# Side-chain preferences of a minibinder for a glyoxalase-like protein

The target was a glyoxalase-like domain-containing protein from Actinomycetes. Its binding site combined hydrophobic side chains from strands and helices with proline-rich loops and a few polar and charged residues.

Target sequence: MAAVRHFQVTFDCADPEQVAQFWCAVLGYVVPPPPPGFDTWADFDRNLPQELQGSMFACQDPSGLGPRLFFQRVPEAKTVKNRVHLDVRVGEGLVGLERVEALEAECARLVALGAVRVRLIPADGIDESFIVMQDVEGNEFCLD

Starting minibinder, 80 residues: MSVLKKFKKIYSVGLEMAEYFKNSDKDAIKKFIKHILEFAKEAIEKQENLEEKLKKAQKWLMGLEETGDPQVAKFLERLQ

Folding the sequences together gives this model.
């Protein structure tokens, strides 16, 4: 049986910590502990050259099963839609009105945290409904 | 190994890392390597307060480790 490879997902962004905290709220991910010898990430960051301060952040699945997310500051702004996005399993196992209500409730929660609701795609007889959203920096993702 | 020799090792491994990541879009890694190289070069040239400077460089190398890149990890093992 072929081995399954681990991977990390990297987000290019303007504000690594802000985007990381948002995805913690979406996924139930946590911020990893700061390096040995530092009580907080802010303490670690203060010990870096100014250009490096705030240049990266990470969050991770506390179970170790999901991929680590890494966020790096880049000078380029997003100008077109992303060609890759995450599908967040919010309505798994739900159908019909119950599913839509669960998706809309989570959507509302994330909008309060700075996300943007783009649109609901209704069920079409083959696939159930899902909601298209954007994160705090406009990265597209779906609640499904 | 003396502190000066440790800085020379950091500098030489850092040059190899810089070459490896030269055309990469891994901006955080490239910026950390650049700063570490500049700092190590200055430390080697001035040879002042080397123990204090090494502690600072070691903290910055922790930042490279936090990028989660497996090739960075392999390079950093050579400094232990």
């Amino acid at each position: 049986m072929a081995a399954v490879r681990h991977f990390q997902v990297t987000f290019d962004c303007a504000d690594p910590e802000q985007v990381a905290q948002f995805w913690c709220a979406v996924l139930g991910y946590v911020v990893p502990p700061p390096p040995p010898g530092f009580d907080t990430w802010a303490d670690f960051d203060r010990n870096l050259p100014q250009e490096l301060q705030g240049s990266m952040f990470a969050c991770q699945d506390p179970s170790g099963l999901g991929p680590r997310l890494f966020f790096q500051r880049v000078p380029e702004a997003k100008t077109v839609k992303n060609r890759v996005h995450l599908d967040v399993r919010v309505g798994e196992g739900l159908v019909g009105l119950e599913r839509v209500e669960a998706l809309e409730a989570e959507c509302a929660r994330l909008v309060a945290l700075g996300a943007v609701r783009v649109r609901l795609i209704p069920a079409d007889g083959i696939d159930e409904s899902f909601i298209v959203m954007q994160d705090v920096e406009g990265n597209e993702f779906c609640l499904d | 190994m003396s502190v000066l020799k440790k800085f020379k090792k950091i500098y030489s491994v850092g040059l190899e890392m810089a070459e490896y990541f030269k055309n990469s879009d891994k901006d955080a890694i490239k910026k950390f390597i650049k700063h570490i190289l500049e700092f190590a070069k200055e430390a080697i040239e001035k040879q002042e307060n080397l123990e204090e400077k090494l502690k600072k460089a070691q903290k910055w190398l922790m930042g490279l480790e936090e990028t989660g890149d497996p090739q960075v990890a392999k390079f950093l093992e050579r400094l232990q």

All structures and binding effects described here, however plausible, were computed rather than measured.

In the starting model, binder helix 2 lay against target L48, P49, E51, L52, M56 and F70, while helix 3 reached target P35, F38, W41, F44 and N47. Each candidate carried one mutation and was compared with the current lead, the best design up to that point. Mutated positions always refer to the binder.

## Helix 2 and the surface from target E51 to F70

The first candidate changed K to Y at position 31, where the lysine only grazed target E51, L52 and R73. The mutation was predicted to be severely damaging, and the starting design was kept. No reliable model of the complex emerged. A rigid ring may have fitted less easily than a flexible lysine, but such slight contacts did not explain the size of the effect.

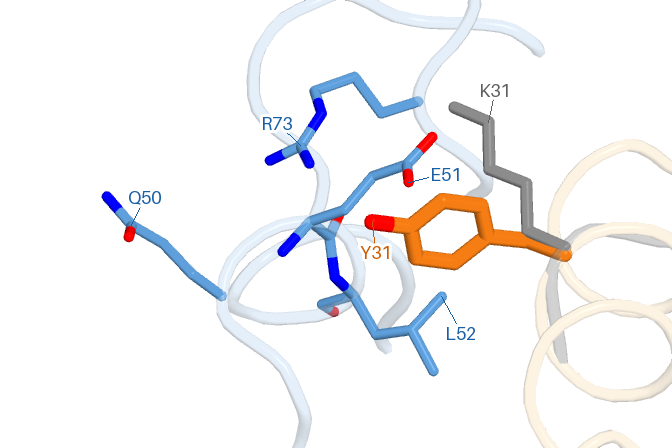
K to Y at position 31, overlaid on the earlier design's pose, with the old side chain gray, the new one orange and target Q50, E51, L52 and R73 blue. Only one of the repeated predictions is pictured each time, with dashes for its possible hydrogen bonds; the discussion ignores those that don't recur across predictions.

A to L at position 28 enlarged a residue that touched target F70 and formed a backbone hydrogen bond with target Q72. This candidate far outperformed the start in silico and became the current lead. The leucine reached both M56 and F70 of the target, and binder K31 gained a salt bridge to target E51 and contact with L52. Better hydrophobic packing probably outweighed the loss of the hydrogen bonds from binder positions 25, 27 and 28 to target Q72.

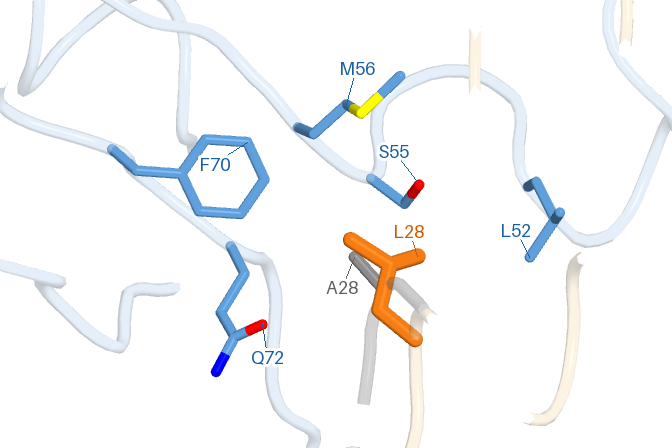
A to L at position 28, with target L52, S55, M56, F70 and Q72.

K to R at position 31 replaced the lysine that now paired with target E51 and rested on L52. The exchange was predicted to be harmless but brought no clear gain, so lysine stayed. Arginine kept both interactions, suggesting that either long, positively charged side chain could serve.

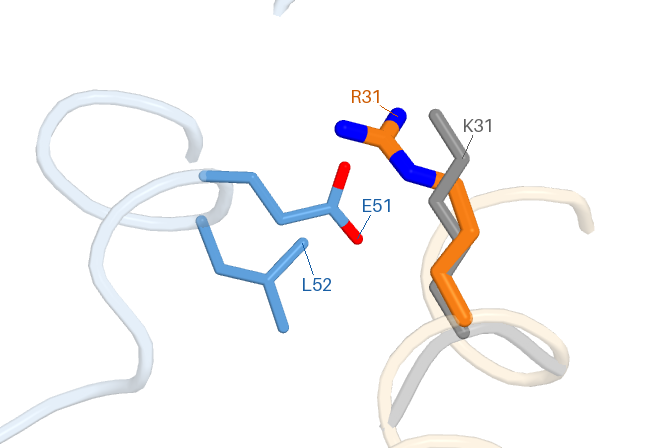
K to R at position 31, beside target E51 and L52.

## Helix 3 and the adjoining loop

G to T at position 68 added a side chain to a loop residue in marginal contact with target Q8 and R68. The candidate underperformed badly in silico and could not be placed on the target with confidence. Glycine can adopt backbone angles that are unfavorable for threonine, and the loop may have needed that freedom.

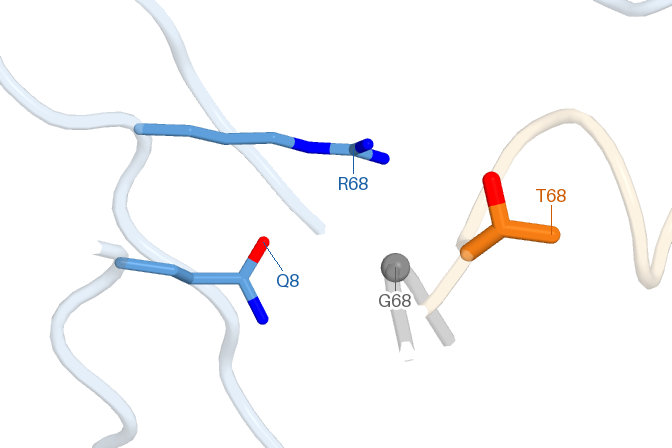
G to T at position 68, near target Q8 and R68.

M to E at position 62 put a charge where methionine lay against target P35 and F44. This was predicted to be harmful. Glutamate still touched both residues, but binder E66 lost its own contacts with them. A carboxylate was probably a poor partner for these nonpolar rings.

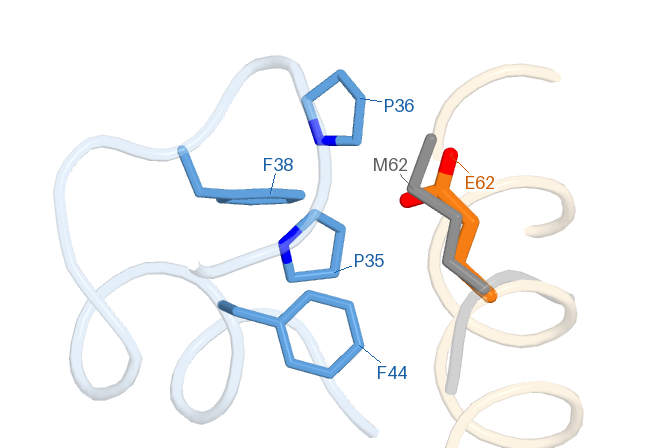
M to E at position 62, with target P35, P36, F38 and F44.

W to F at position 60 altered a residue that leaned on target P49 and hydrogen-bonded to the backbone of target N47. In silico, the candidate underperformed the current lead. Phenylalanine kept the proline contact but had no ring NH to donate, a likely cause of the decline. The salt bridge to target E51 also moved from binder K31 to K34.

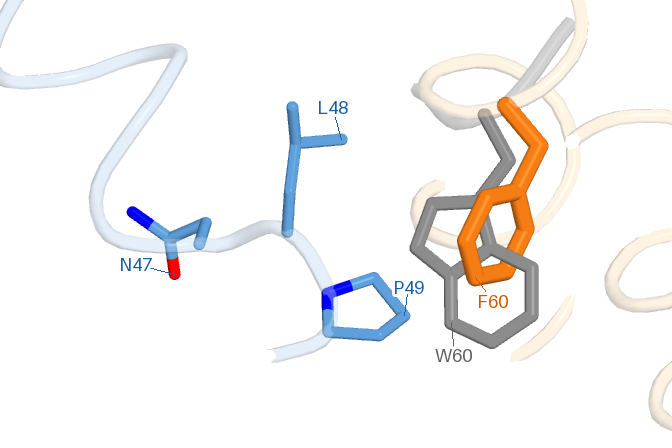
W to F at position 60, alongside target N47, L48 and P49.

T to I at position 67 replaced a threonine that contacted target F70 and made a backbone hydrogen bond with target Q8. The mutation was predicted to be tolerated, without displacing the current lead. Both interactions persisted, so the threonine hydroxyl appeared dispensable when another beta-branched residue took its place.

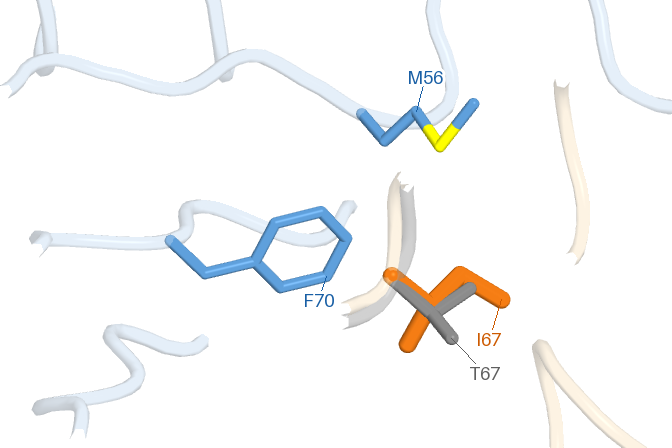
T to I at position 67, with target M56 and F70.

E to F at position 66 exchanged a glutamate that formed a salt bridge with target R68 and lay among target P35, W41, F44 and M56. The change was predicted to be advantageous, and F66 joined L28 in the current lead. The ring contacted target P32, W41, M56, F57, A58 and F70, and a backbone hydrogen bond to R68 remained. Filling this largely nonpolar pocket was apparently worth more than the salt bridge.

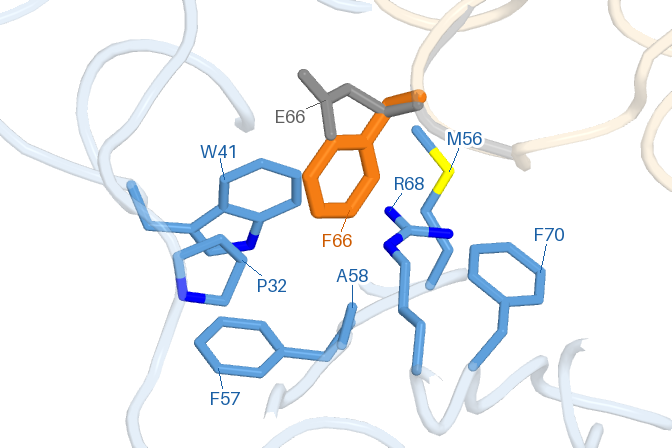
E to F at position 66, among target P32, W41, M56, F57, A58, R68 and F70.

## The patch around target L52, M56 and F70

K to Y at position 31 was tested again, this time with the lysine engaging target E51 and L52. It was predicted to be damaging. Tyrosine retained only the L52 contact. Losing the salt bridge may have contributed, although that could not account for the earlier result in the starting design, which had no such bridge.

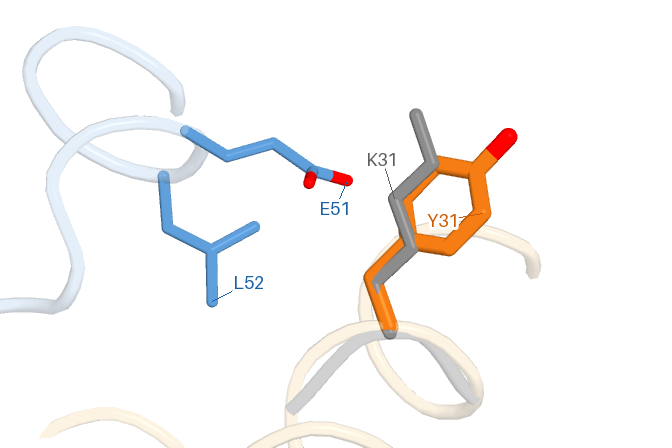
K to Y at position 31, next to target E51 and L52.

L to Y at position 28 introduced an aromatic ring where leucine met target M56 and F70. This candidate underperformed by a wide margin in silico. Tyrosine touched target F70 and Q72 but not M56, and helix 3 lost interactions with target N47 and F44. The larger side chain may have shifted the way the whole binder sat.

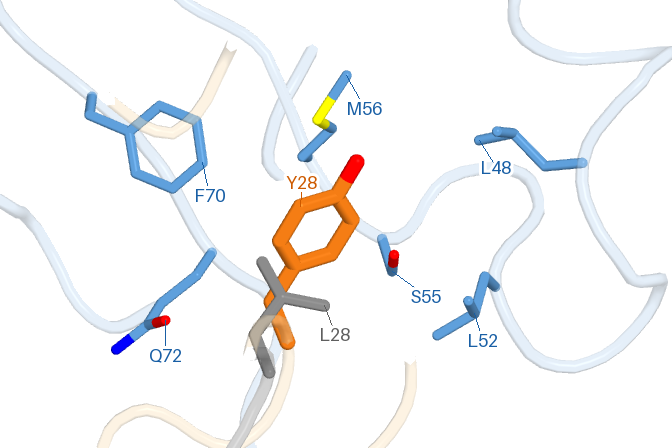
L to Y at position 28, with target L48, L52, S55, M56, F70 and Q72.

F to L at position 32 reduced a side chain that spanned target L48, L52 and M56. The mutation was predicted to be harmful. Leucine contacted target P49 and L52, and binder K31 lost its salt bridge. Although still hydrophobic, leucine seemed too small to cover the same patch.

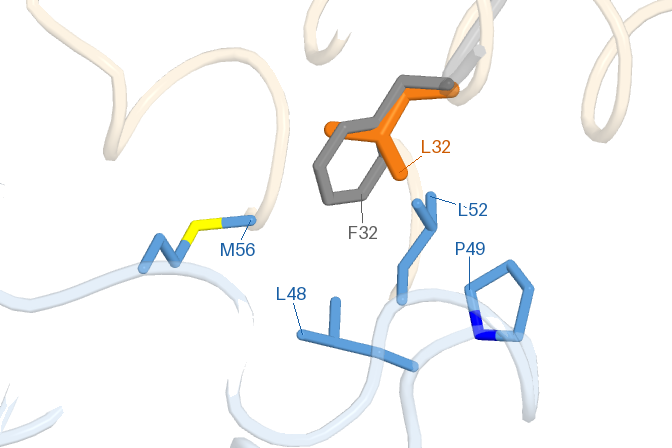
F to L at position 32, facing target L48, P49, L52 and M56.

T to M at position 67 lengthened the residue adjoining target Q8 and F70. The result underperformed the current lead in silico. Methionine kept those interactions and added target M56, but binder K31 lost its salt bridge and binder M62 parted from target F44. Accommodating the longer chain probably cost more elsewhere than it gained locally.

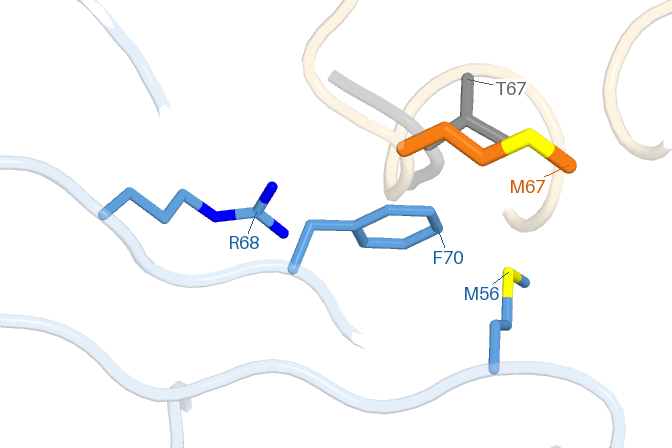
T to M at position 67, near target M56, R68 and F70.

## The stretch from target P35 to P49

M to E at position 62 was repeated with binder F66 present, the methionine still resting on target P35 and F44. The predicted effect was again damaging. This time the pattern of contacts was unchanged, which pointed to the cost of drawing a charge out of water onto a nonpolar surface.

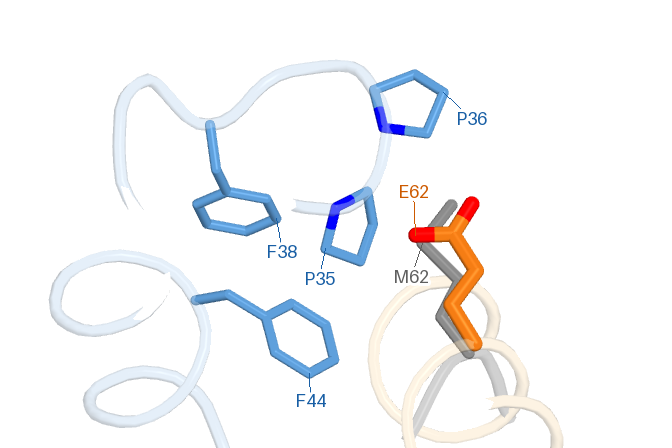
M to E at position 62, beside target P35, P36, F38 and F44.

W to H at position 60 replaced the indole that touched target L48 and P49 and bonded to the N47 backbone. It was predicted to be harmful. Only the P49 contact survived. Histidine can donate a hydrogen bond, but its smaller ring presumably lacked the reach, so both size and a donor seemed to matter here.

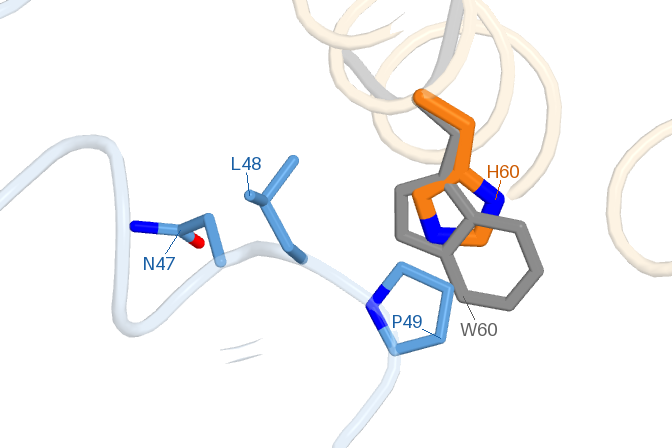
W to H at position 60, with target N47, L48 and P49.

## The strand residues M56 and F70 of the target

L to F at position 28 placed a purely nonpolar ring where leucine contacted target M56 and F70. The mutation was predicted to be highly damaging, and no dependable bound arrangement was obtained. Together with the tyrosine result, this implicated aromatic bulk or shape more than the hydroxyl group.

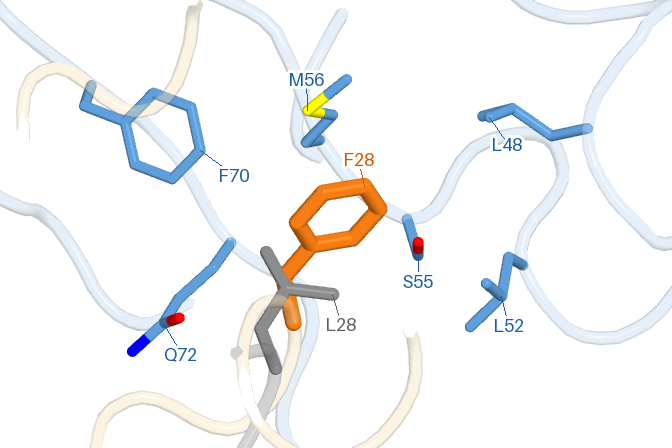
L to F at position 28, shown with target L48, L52, S55, M56, F70 and Q72.

F to V at position 32 substituted a short, branched side chain for the ring covering target L48, L52 and M56. In silico, the candidate greatly underperformed. Valine reached only L52, and the salt bridge from binder K31 disappeared. The decline from phenylalanine through leucine to valine suggested a need for hydrophobic volume.

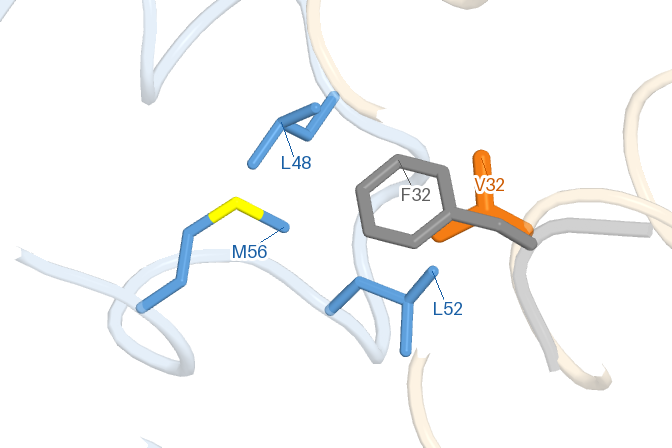
F to V at position 32, opposite target L48, L52 and M56.

T to E at position 67 added a charge to the residue bordering target Q8 and F70. This was predicted to be very harmful. Both local interactions remained, although binder K59 lost its hydrogen bond to target N47. Glutamate lacked the beta branching of threonine and isoleucine, and its charge beside an aromatic ring may explain why it fared worse than methionine.

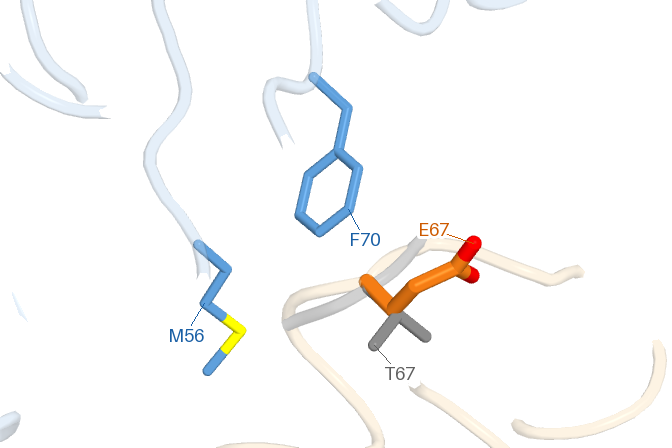
T to E at position 67, beside target M56 and F70.

## Helix 3 beside target F38

K to I at position 59 replaced a lysine that touched target F38 and hydrogen-bonded to target N47. The mutation was predicted to be helpful and was carried forward with L28 and F66. Isoleucine gave up the hydrogen bond but stayed in contact with both residues and added target F44. A compact nonpolar side chain probably suited the two aromatic rings better than lysine did.

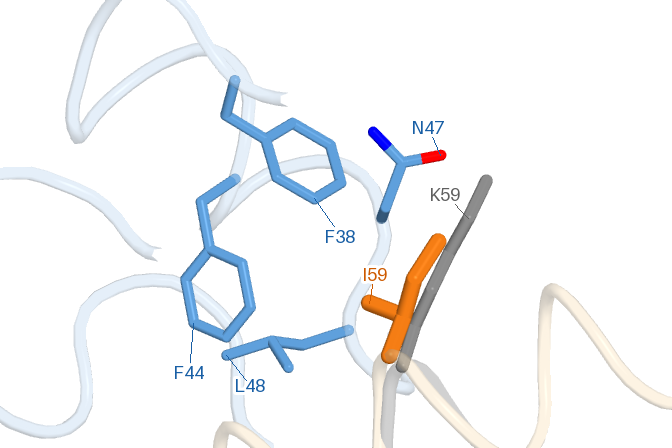
K to I at position 59, with target F38, F44, N47 and L48.

I to F at position 59 then enlarged the residue lying against target F38, F44 and N47. The candidate underperformed in silico, and isoleucine was retained. Phenylalanine touched only F38, suggesting that its flat ring could not settle into the same space.

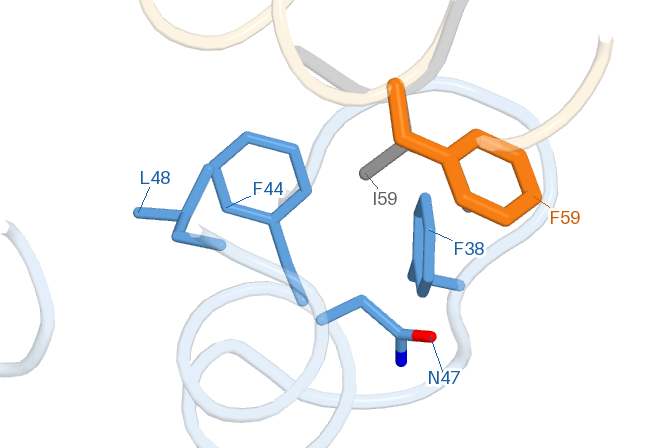
I to F at position 59, near target F38, F44, N47 and L48.

## The interface as a whole

The best design combined A to L at position 28, K to I at position 59 and E to F at position 66. It far outperformed the start in silico, and its interface was modelled with confidence.

Final sequence: MSVLKKFKKIYSVGLEMAEYFKNSDKDLIKKFIKHILEFAKEAIEKQENLEEKLKKAQIWLMGLEFTGDPQVAKFLERLQ

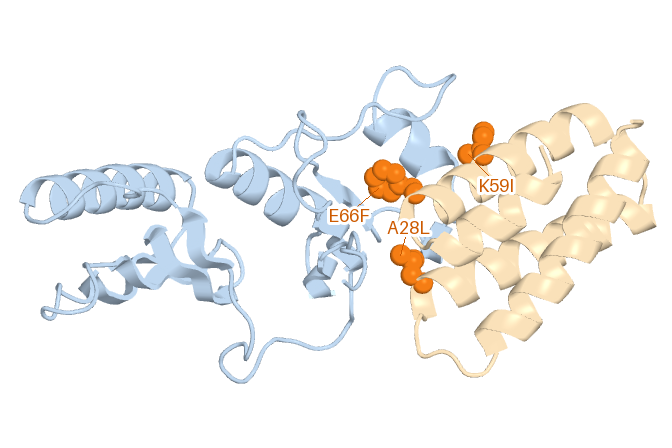
The whole final complex, with the target pale blue, the binder pale orange and the side chains that differ from the start as orange spheres.

The predictions favored a hydrophobic binder face with each side chain sized to its site. On helix 2, this meant leucine at position 28 against target M56 and F70, and phenylalanine at 32 across target L48, L52 and M56. On helix 3, it meant isoleucine at 59 and methionine at 62 around target F44, and phenylalanine at 66 in the pocket beside target W41.

Around this core, the models preferred lysine or arginine at position 31 for target E51, which also hydrogen-bonded to the unvaried binder H35. They favored tryptophan at 60 for the target N47 backbone, threonine or isoleucine at 67, and glycine over threonine at 68. They argued against aromatic rings at 28, 31 and 59, smaller residues at 32 and 60, methionine at 67, and glutamate against the nonpolar surfaces facing 62, 66 and 67.